Target sequence: MKAKKLGELAKTIRSKNAGVNKITFDIIFRDRATYEAVKLSRAITRASMAALYGIGQERISDFVEYDPGLAIKFTIFRRAPSGSAGDGDIFGAQQYAPLLDVPVMLRTTHP

Starting binder, an 84-residue minibinder: GPSLSVDAVRREGEDGEEYVVTQTVRLEDDGEVFEGSQRSRPPAKDIRREIKEFLRDFMEDFDDEEYLEELYEMVDRLEIKVRR

This is the structural model for those sequences.
């Protein structure tokens, strides 16, 4: 098995605000082999993303492995509206940054 | 109006030369601020196409083709600063 950073495996990592209460994330891969290998690794799951962002799993919605787009998408409900008192998260863009260093354990598959 | 920021870095990757492109878009609508950002690793020939695809994805919920066309024109005229 080999470990590689998600930021080096993904073609695109995207985050965007959905109103003041949600942040959506997209992780898009260049080819099917990489996409399937990352899915098989289980580096990106509802549970692992909750742990990464320090939140309960109930705050993650719309977790989707979208095969036609070679993409994994999920949404986080913020604890407090963006910009409000008590919001400990970085506001606005680039909420995807923690994803860049997620380790992915790649399997070696033999025919 | 909308604002768009693009930053590009040229580096040696495992498979040769690559570009790491970070882009951020900010839009105010009805007093609310919407932001989106992505980090992508396109080939040089695809940088502007990747930017436009991001903008279309970001603007999808606003259903405003005039605004999207304005953003596309900004991308076409954007001087992409490549570092390193």

The target was a DUF4387 domain-containing protein, and the site centred on its strand from Lys11 to Asn17. The binder's third strand ran alongside, with Glu35, Ser37, Arg39 and Arg41 forming backbone hydrogen bonds to target Asn17, Ser15, Ile13 and Lys11, respectively. Target Tyr96 and Leu100 offered a hydrophobic patch beside this pairing, while target Arg14 and Lys16 faced the binder's first helix. All structures and outcomes here were computed, and none was tested in the laboratory.

Each step made substitutions in the binder and was compared with the best design so far, initially the starting sequence.

## Step 1: position 40

Changing serine 40 to glutamate gave a poorer predicted binder, and serine was kept. Both side chains rested against target Thr12 from the third strand. The added charge found no steady partner, but the contacts did not otherwise explain the decline.

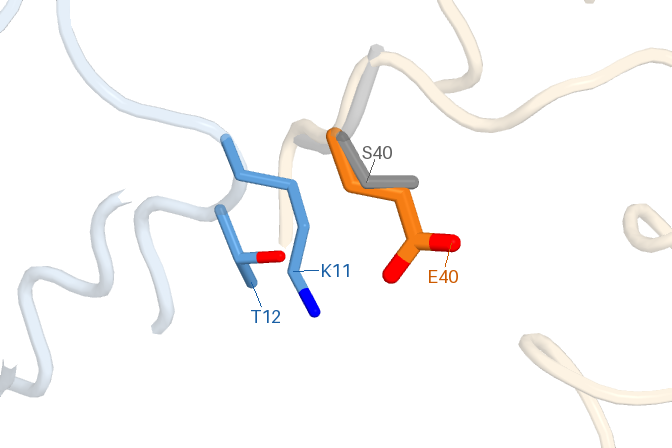
Serine 40 to glutamate near target Lys11 and Thr12, with the old side chain gray, the new one orange and target residues blue. The close-ups each come from a single predicted structure, whose polar contacts are dashed; the text goes by what most predictions agree on, which may be fewer bonds.

## Step 2: positions 35 and 50

Glutamate 35 to leucine, with glutamate 50 to tryptophan, ranked far worse and was discarded. Binder Glu35 had paired with target Asn17 through its backbone, and the helical Glu50 had only grazed target Thr12. The variant could not be placed reliably on the target, so neither hydrophobic replacement could be singled out.

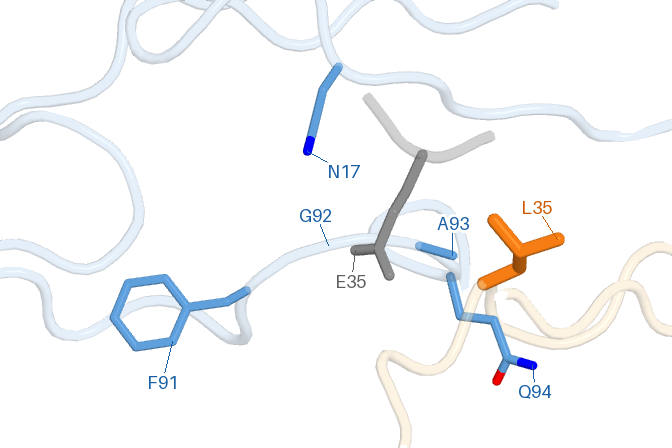
Glutamate 35 to leucine, overlaid on the earlier pose, near target Asn17, Ala93 and Gln94.

## Step 3: positions 14 and 54

Glutamate 14 to arginine and phenylalanine 54 to tryptophan were together predicted to impair binding severely, leaving no dependable complex. The binder's loop residue Glu14 had formed a salt bridge with target Lys4, and its helical Phe54 had lain against target Arg14. Charge reversal or crowding by the larger ring could have been responsible. Both were dropped.

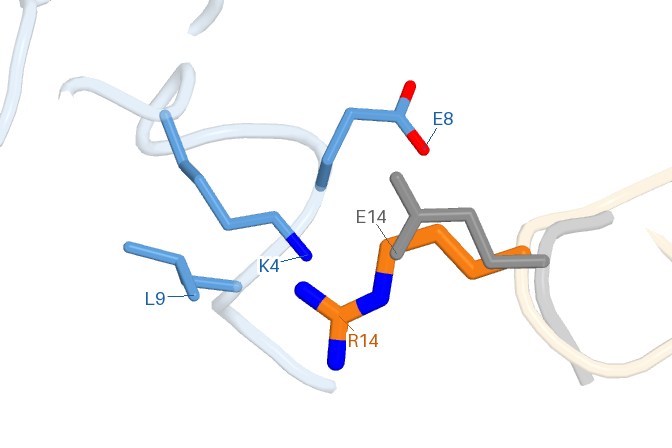
Glutamate 14 to arginine, overlaid on the earlier pose, near target Lys4, Glu8 and Leu9.

## Step 4: position 58

Phenylalanine 58 to tyrosine ranked worse and was not retained. Either ring on the binder's helix made only marginal contact with target Lys16, so the interface offered no clear explanation.

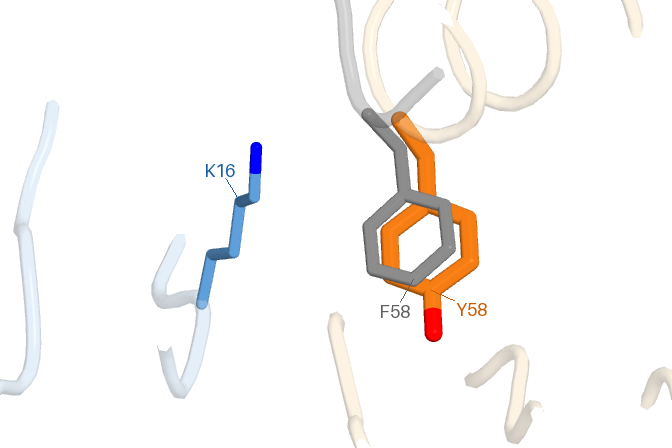
Phenylalanine 58 to tyrosine near target Lys16.

## Step 5: positions 37 and 41

With serine 37 to threonine and arginine 41 to glutamine, predicted binding was reduced, and the pair was set aside. Both strand residues kept their backbone pairing. Binder Thr37 added a hydrogen bond to target Ser15 and lay against Tyr96 instead of Gln94. Binder Gln41 removed a positive charge near target Arg30 but gave up arginine's contacts with Arg30 and Glu8. The binder's outlying salt bridges to target Lys4 and Glu8 also disappeared.

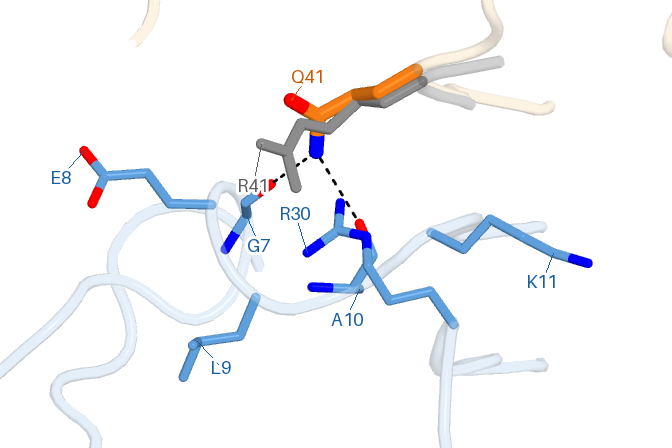
Arginine 41 to glutamine near target Gly7, Glu8, Ala10, Lys11 and Arg30.

## Step 6: position 42

Proline 42 to glycine left predicted binding essentially unchanged, so proline stayed. Neither residue, at the end of the third strand, touched the target consistently. Binder Arg11 and Arg39 lost their salt bridges to target Glu8, while Arg39 gained contacts with target Gly7 and Ala10.

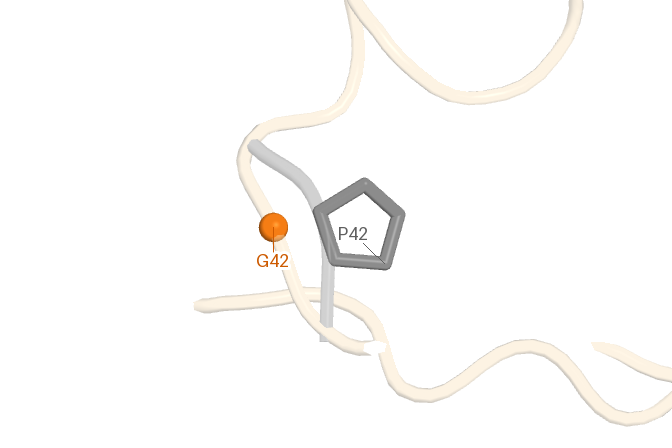
Proline 42 to glycine, with no target residue close enough to be drawn.

## Step 7: position 39

Arginine 39 to tyrosine ranked about the same and was not adopted. The ring preserved arginine's hydrogen bonds to the backbone of target Gly7 and Ile13 and its contact with Tyr96 and Leu100. It also settled against Gly7 and Ile13, but could not form the salt bridge to Glu8. Covering the hydrophobic patch apparently did not require a positive charge.

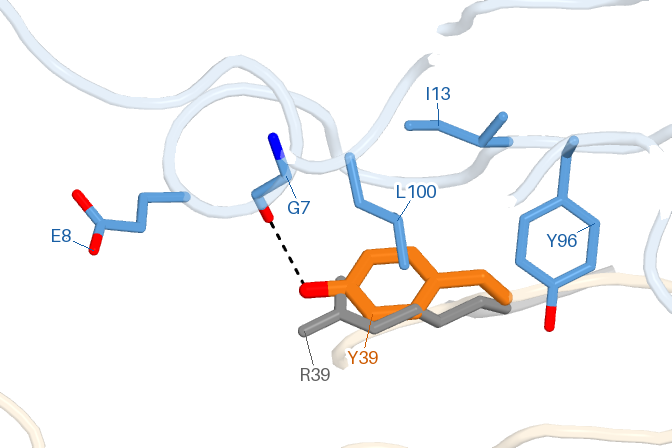
Arginine 39 to tyrosine among target Gly7, Glu8, Ile13, Tyr96 and Leu100.

## Step 8: positions 18 and 38

Glutamate 18 to aspartate, combined with glutamine 38 to arginine, produced a much poorer predicted binder with no trustworthy placement, and was rejected. The first substitution kept a negative charge that had sat near target Glu8. The second put a positive charge where binder Gln38 had touched target Thr12 and hydrogen-bonded to Arg14. Repulsion from Arg14 was a plausible cause, though it was not isolated.

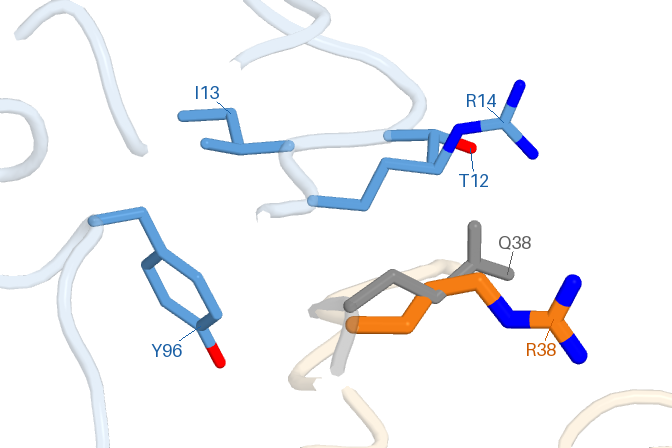
Glutamine 38 to arginine near target Thr12, Ile13, Arg14 and Tyr96.

## Step 9: position 37

Serine 37 to methionine made no appreciable difference to predicted binding, and serine remained. The backbone still paired with target Ser15, while the longer side chain reached target Ala93, Gln95 and Tyr96 in place of Gln94. There appeared to be room for a flexible chain, but no reward for it.

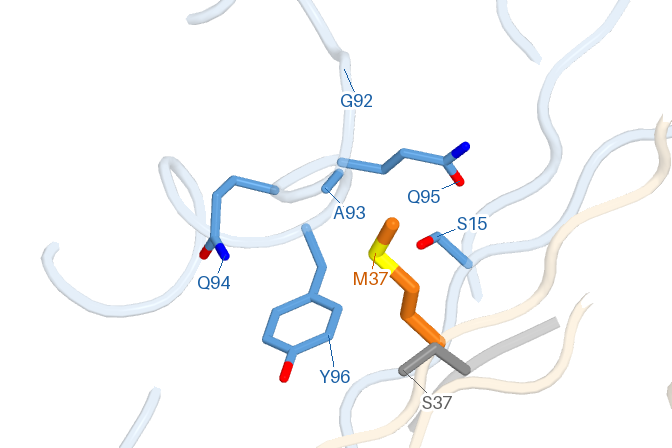
Serine 37 to methionine near target Ser15 and Gly92 to Tyr96.

## Step 10: positions 38 and 41

Glutamine 38 to tyrosine plus arginine 41 to proline ranked far worse and was abandoned. The modelled complex was too uncertain to interpret. Proline lacks a backbone amide hydrogen and suits strands poorly, so it may have broken the pairing with target Lys11. The bulky tyrosine beside target Thr12 and Arg14 could also have contributed.

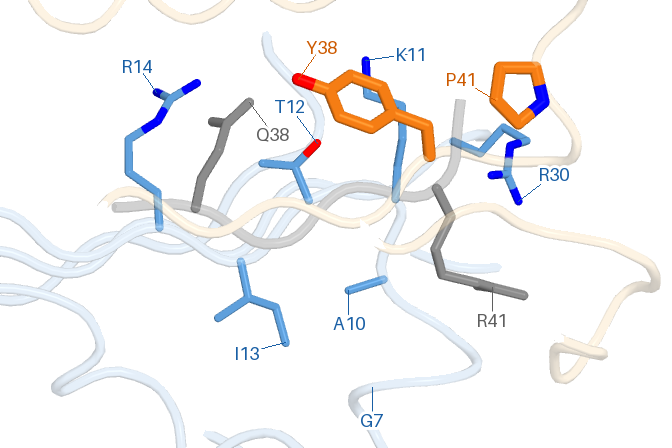
Arginine 41 to proline and glutamine 38 to tyrosine, overlaid on the earlier pose, near target Lys11, Thr12 and Arg14.

## Step 11: positions 18, 40, 41 and 54

Glutamate 18 to serine, serine 40 to glutamate, arginine 41 to tyrosine and phenylalanine 54 to histidine sharply reduced predicted binding, and none was kept. The original residues had faced target Glu8, Thr12, Lys11 and Arg14, respectively. Without a credible bound arrangement, the loss could not be apportioned.

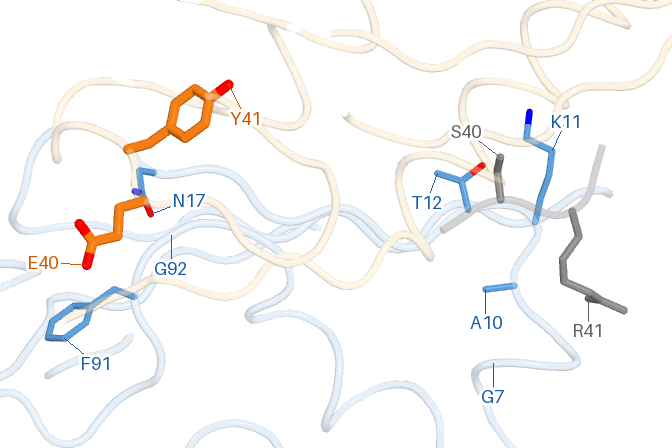
Arginine 41 to tyrosine and serine 40 to glutamate, overlaid on the earlier pose, near target Gly7, Lys11 and Thr12.

## Step 12: position 39

Predicted binding was about level after arginine 39 to lysine, which was not carried forward. Lysine kept the pairing with target Ile13 and still covered Tyr96 and Leu100, but lost the hydrogen bond to Gly7 and the salt bridge to Glu8. As with tyrosine, the nonpolar part of the side chain seemed to matter more than its tip.

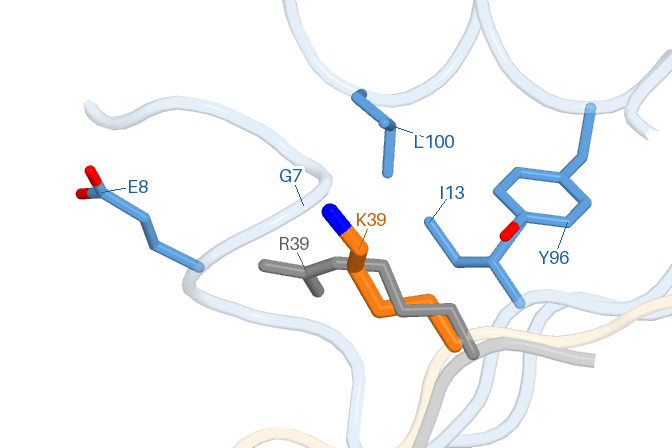
Arginine 39 to lysine among target Gly7, Glu8, Ile13, Tyr96 and Leu100.

## Step 13: position 37

On its own, serine 37 to threonine was predicted to impair binding, and it was discarded. Threonine again gained a hydrogen bond to target Ser15 and traded Gln94 for Tyr96, while binder Arg39 lost its salt bridge to target Glu8. Since methionine was tolerated, branching near the backbone may have been the difficulty. This substitution might also account for the decline in step 5.

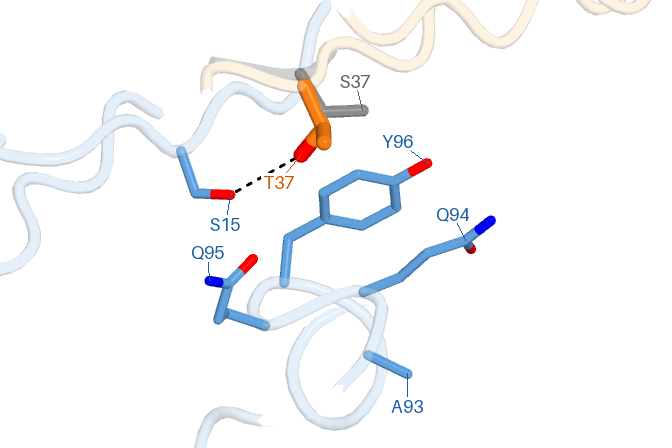
Serine 37 to threonine near target Ser15, Gln94 and Tyr96.

## Step 14: positions 38 and 41

Glutamine 38 to aspartate with arginine 41 to methionine ranked better and became the best design so far. Binder Asp38 replaced a hydrogen bond to target Arg14 with a salt bridge, and its backbone bonded to target Tyr96. Binder Met41 kept only the pairing with target Lys11, shedding arginine's other hydrogen bonds and its like charge near Arg30. Both changes plausibly suited this positively charged surface, and their effects were not separated.

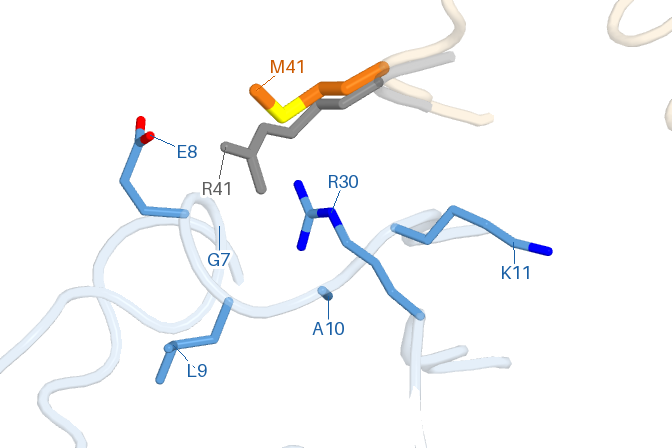
Arginine 41 to methionine near target Glu8, Lys11 and Arg30.

## Step 15: position 57

Aspartate 57 to tyrosine was predicted to improve binding further and was carried forward. On the binder's helix, aspartate had formed salt bridges with target Arg14 and Lys16 but sat close to the negative Asp26. Tyrosine lay across target Arg14, Ser15 and Lys16 and kept the backbone hydrogen bond to Lys16. Binder Glu60 and Asp61 took over the charge pairing with Lys16, although Asp38 lost its bridge to Arg14. Broader packing and relief of repulsion probably outweighed the losses.

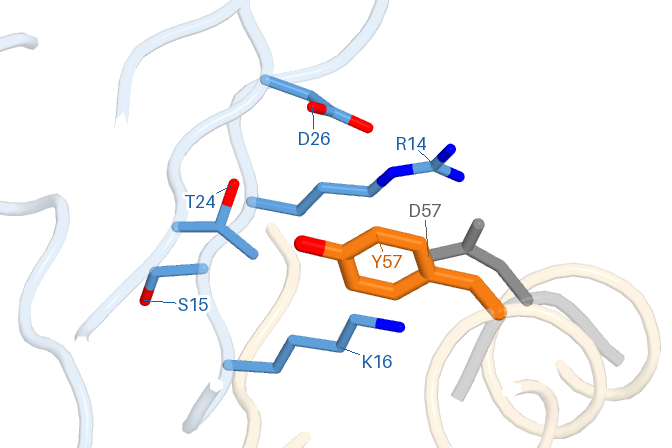
Aspartate 57 to tyrosine near target Arg14, Lys16 and Asp26.

## Step 16: positions 39 and 60

Arginine 39 to aspartate and glutamate 60 to glycine yielded a far poorer predicted binder whose position was unresolved, and both were rejected. Aspartate was probably too short and polar to cover target Tyr96, and would bring a negative charge near target Glu8. Glycine removed a salt bridge to target Lys16 and may have loosened the helix. Either could have caused the loss.

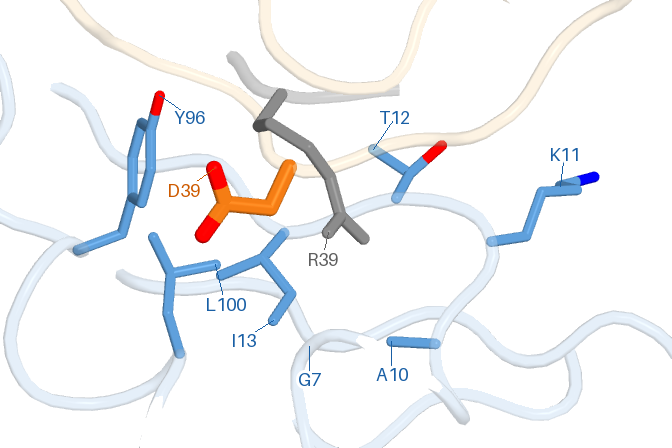
Arginine 39 to aspartate, overlaid on the earlier pose, near target Ile13, Tyr96 and Leu100.

## Step 17: positions 24, 38, 40 and 42

Threonine 24 to histidine, aspartate 38 to glutamine, serine 40 to glutamate and proline 42 to glycine together improved predicted binding, giving a new best design so far. Binder His24, on the second strand, touched target Ala93 as threonine had, and Gly42 made no lasting contact. The restored Gln38 lay against target Thr12 as well as Arg14, and Glu40 hydrogen-bonded to Thr12. Binder Arg11 and Arg39 gained salt bridges to target Glu8. No single substitution could be credited, but Glu40, unfavorable alone in step 1, seemed to depend on its surroundings.

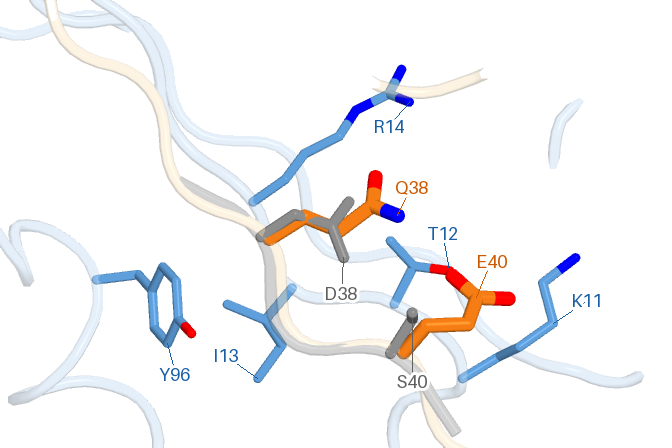
Aspartate 38 to glutamine and serine 40 to glutamate near target Lys11, Thr12 and Arg14.

## Step 18: positions 33, 40, 41 and 58

Valine 33 to glutamine, glutamate 40 to aspartate, methionine 41 to glutamate and phenylalanine 58 to methionine ranked worse as a set and were dropped. Binder Asp40 and Glu41 gained salt bridges to target Lys11 and Arg30, respectively. However, position 41 lost its contact with target Glu8, as did binder Arg11, and position 33 lost its backbone hydrogen bond to target Ser82. Met58 stayed peripheral to target Lys16. The new charge pairs evidently did not offset the other changes.

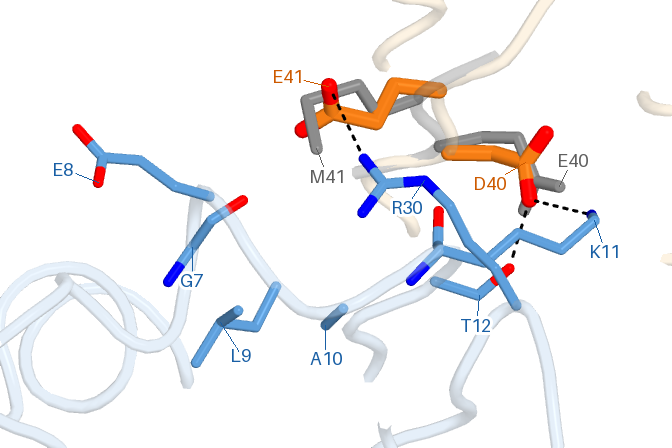
Methionine 41 to glutamate and glutamate 40 to aspartate near target Lys11, Thr12 and Arg30.

## Step 19: position 41

Methionine 41 to tyrosine reduced predicted binding, so methionine was retained. Tyrosine kept the pairing with target Lys11 but lay against Gly7 instead of Glu8, hydrogen-bonding to the Gly7 backbone. Binder Phe34 gained contacts with target Asn17 and Val20, whereas binder Arg11 and Glu14 lost their salt bridges to target Glu8 and Lys4. The rigid ring may have shifted this end of the interface.

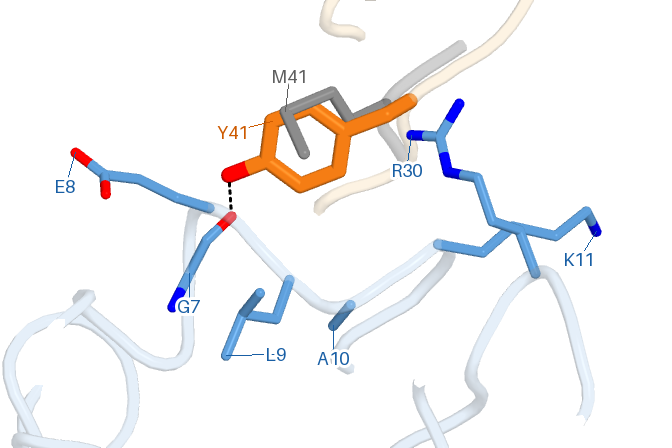
Methionine 41 to tyrosine near target Gly7, Glu8 and Lys11.

## The final design and the target's preferences

The design from step 17 was the best overall, ranking far better than the start with a confidently predicted interface. It differed from the start at His24, Glu40, Met41, Gly42 and Tyr57.

Final binder: GPSLSVDAVRREGEDGEEYVVTQHVRLEDDGEVFEGSQREMGPAKDIRREIKEFLRYFMEDFDDEEYLEELYEMVDRLEIKVRR

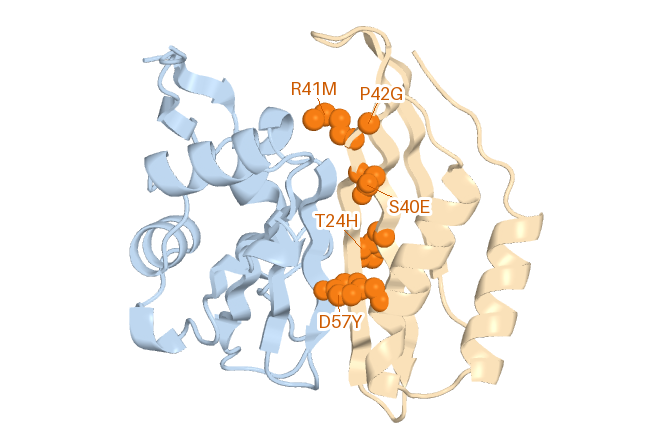
The whole final complex, with the target pale blue, the binder pale orange and side chains that differ from the start as orange spheres.

The predictions favored an intact edge strand, with binder positions 35, 37, 39 and 41 pairing along target Asn17 to Lys11. Position 39 suited a long or aromatic side chain over target Tyr96 and Leu100, and position 37 an unbranched one. Glutamine or aspartate at 38 fitted beside target Arg14. Methionine at 41 was preferred to tyrosine, while glutamate at 40, bonded to target Thr12, was favored only alongside other substitutions.

On the helix, the clearest predicted gain from a single substitution came from tyrosine at 57, which covered target Arg14 and Lys16 and, in the final design, hydrogen-bonded to Asp26. Binder Phe54 and Glu60 supported it against Arg14 and Lys16, respectively.

The predictions argued against threonine at 37 and tyrosine at 58. They also cautioned against arginine at 14 or 38, aspartate at 39 and proline at 41, although these were tested only in combinations. Extra salt bridges were not a reliable route to better predicted binding, and the favored designs preserved the backbone pairing while covering the neighboring target side chains.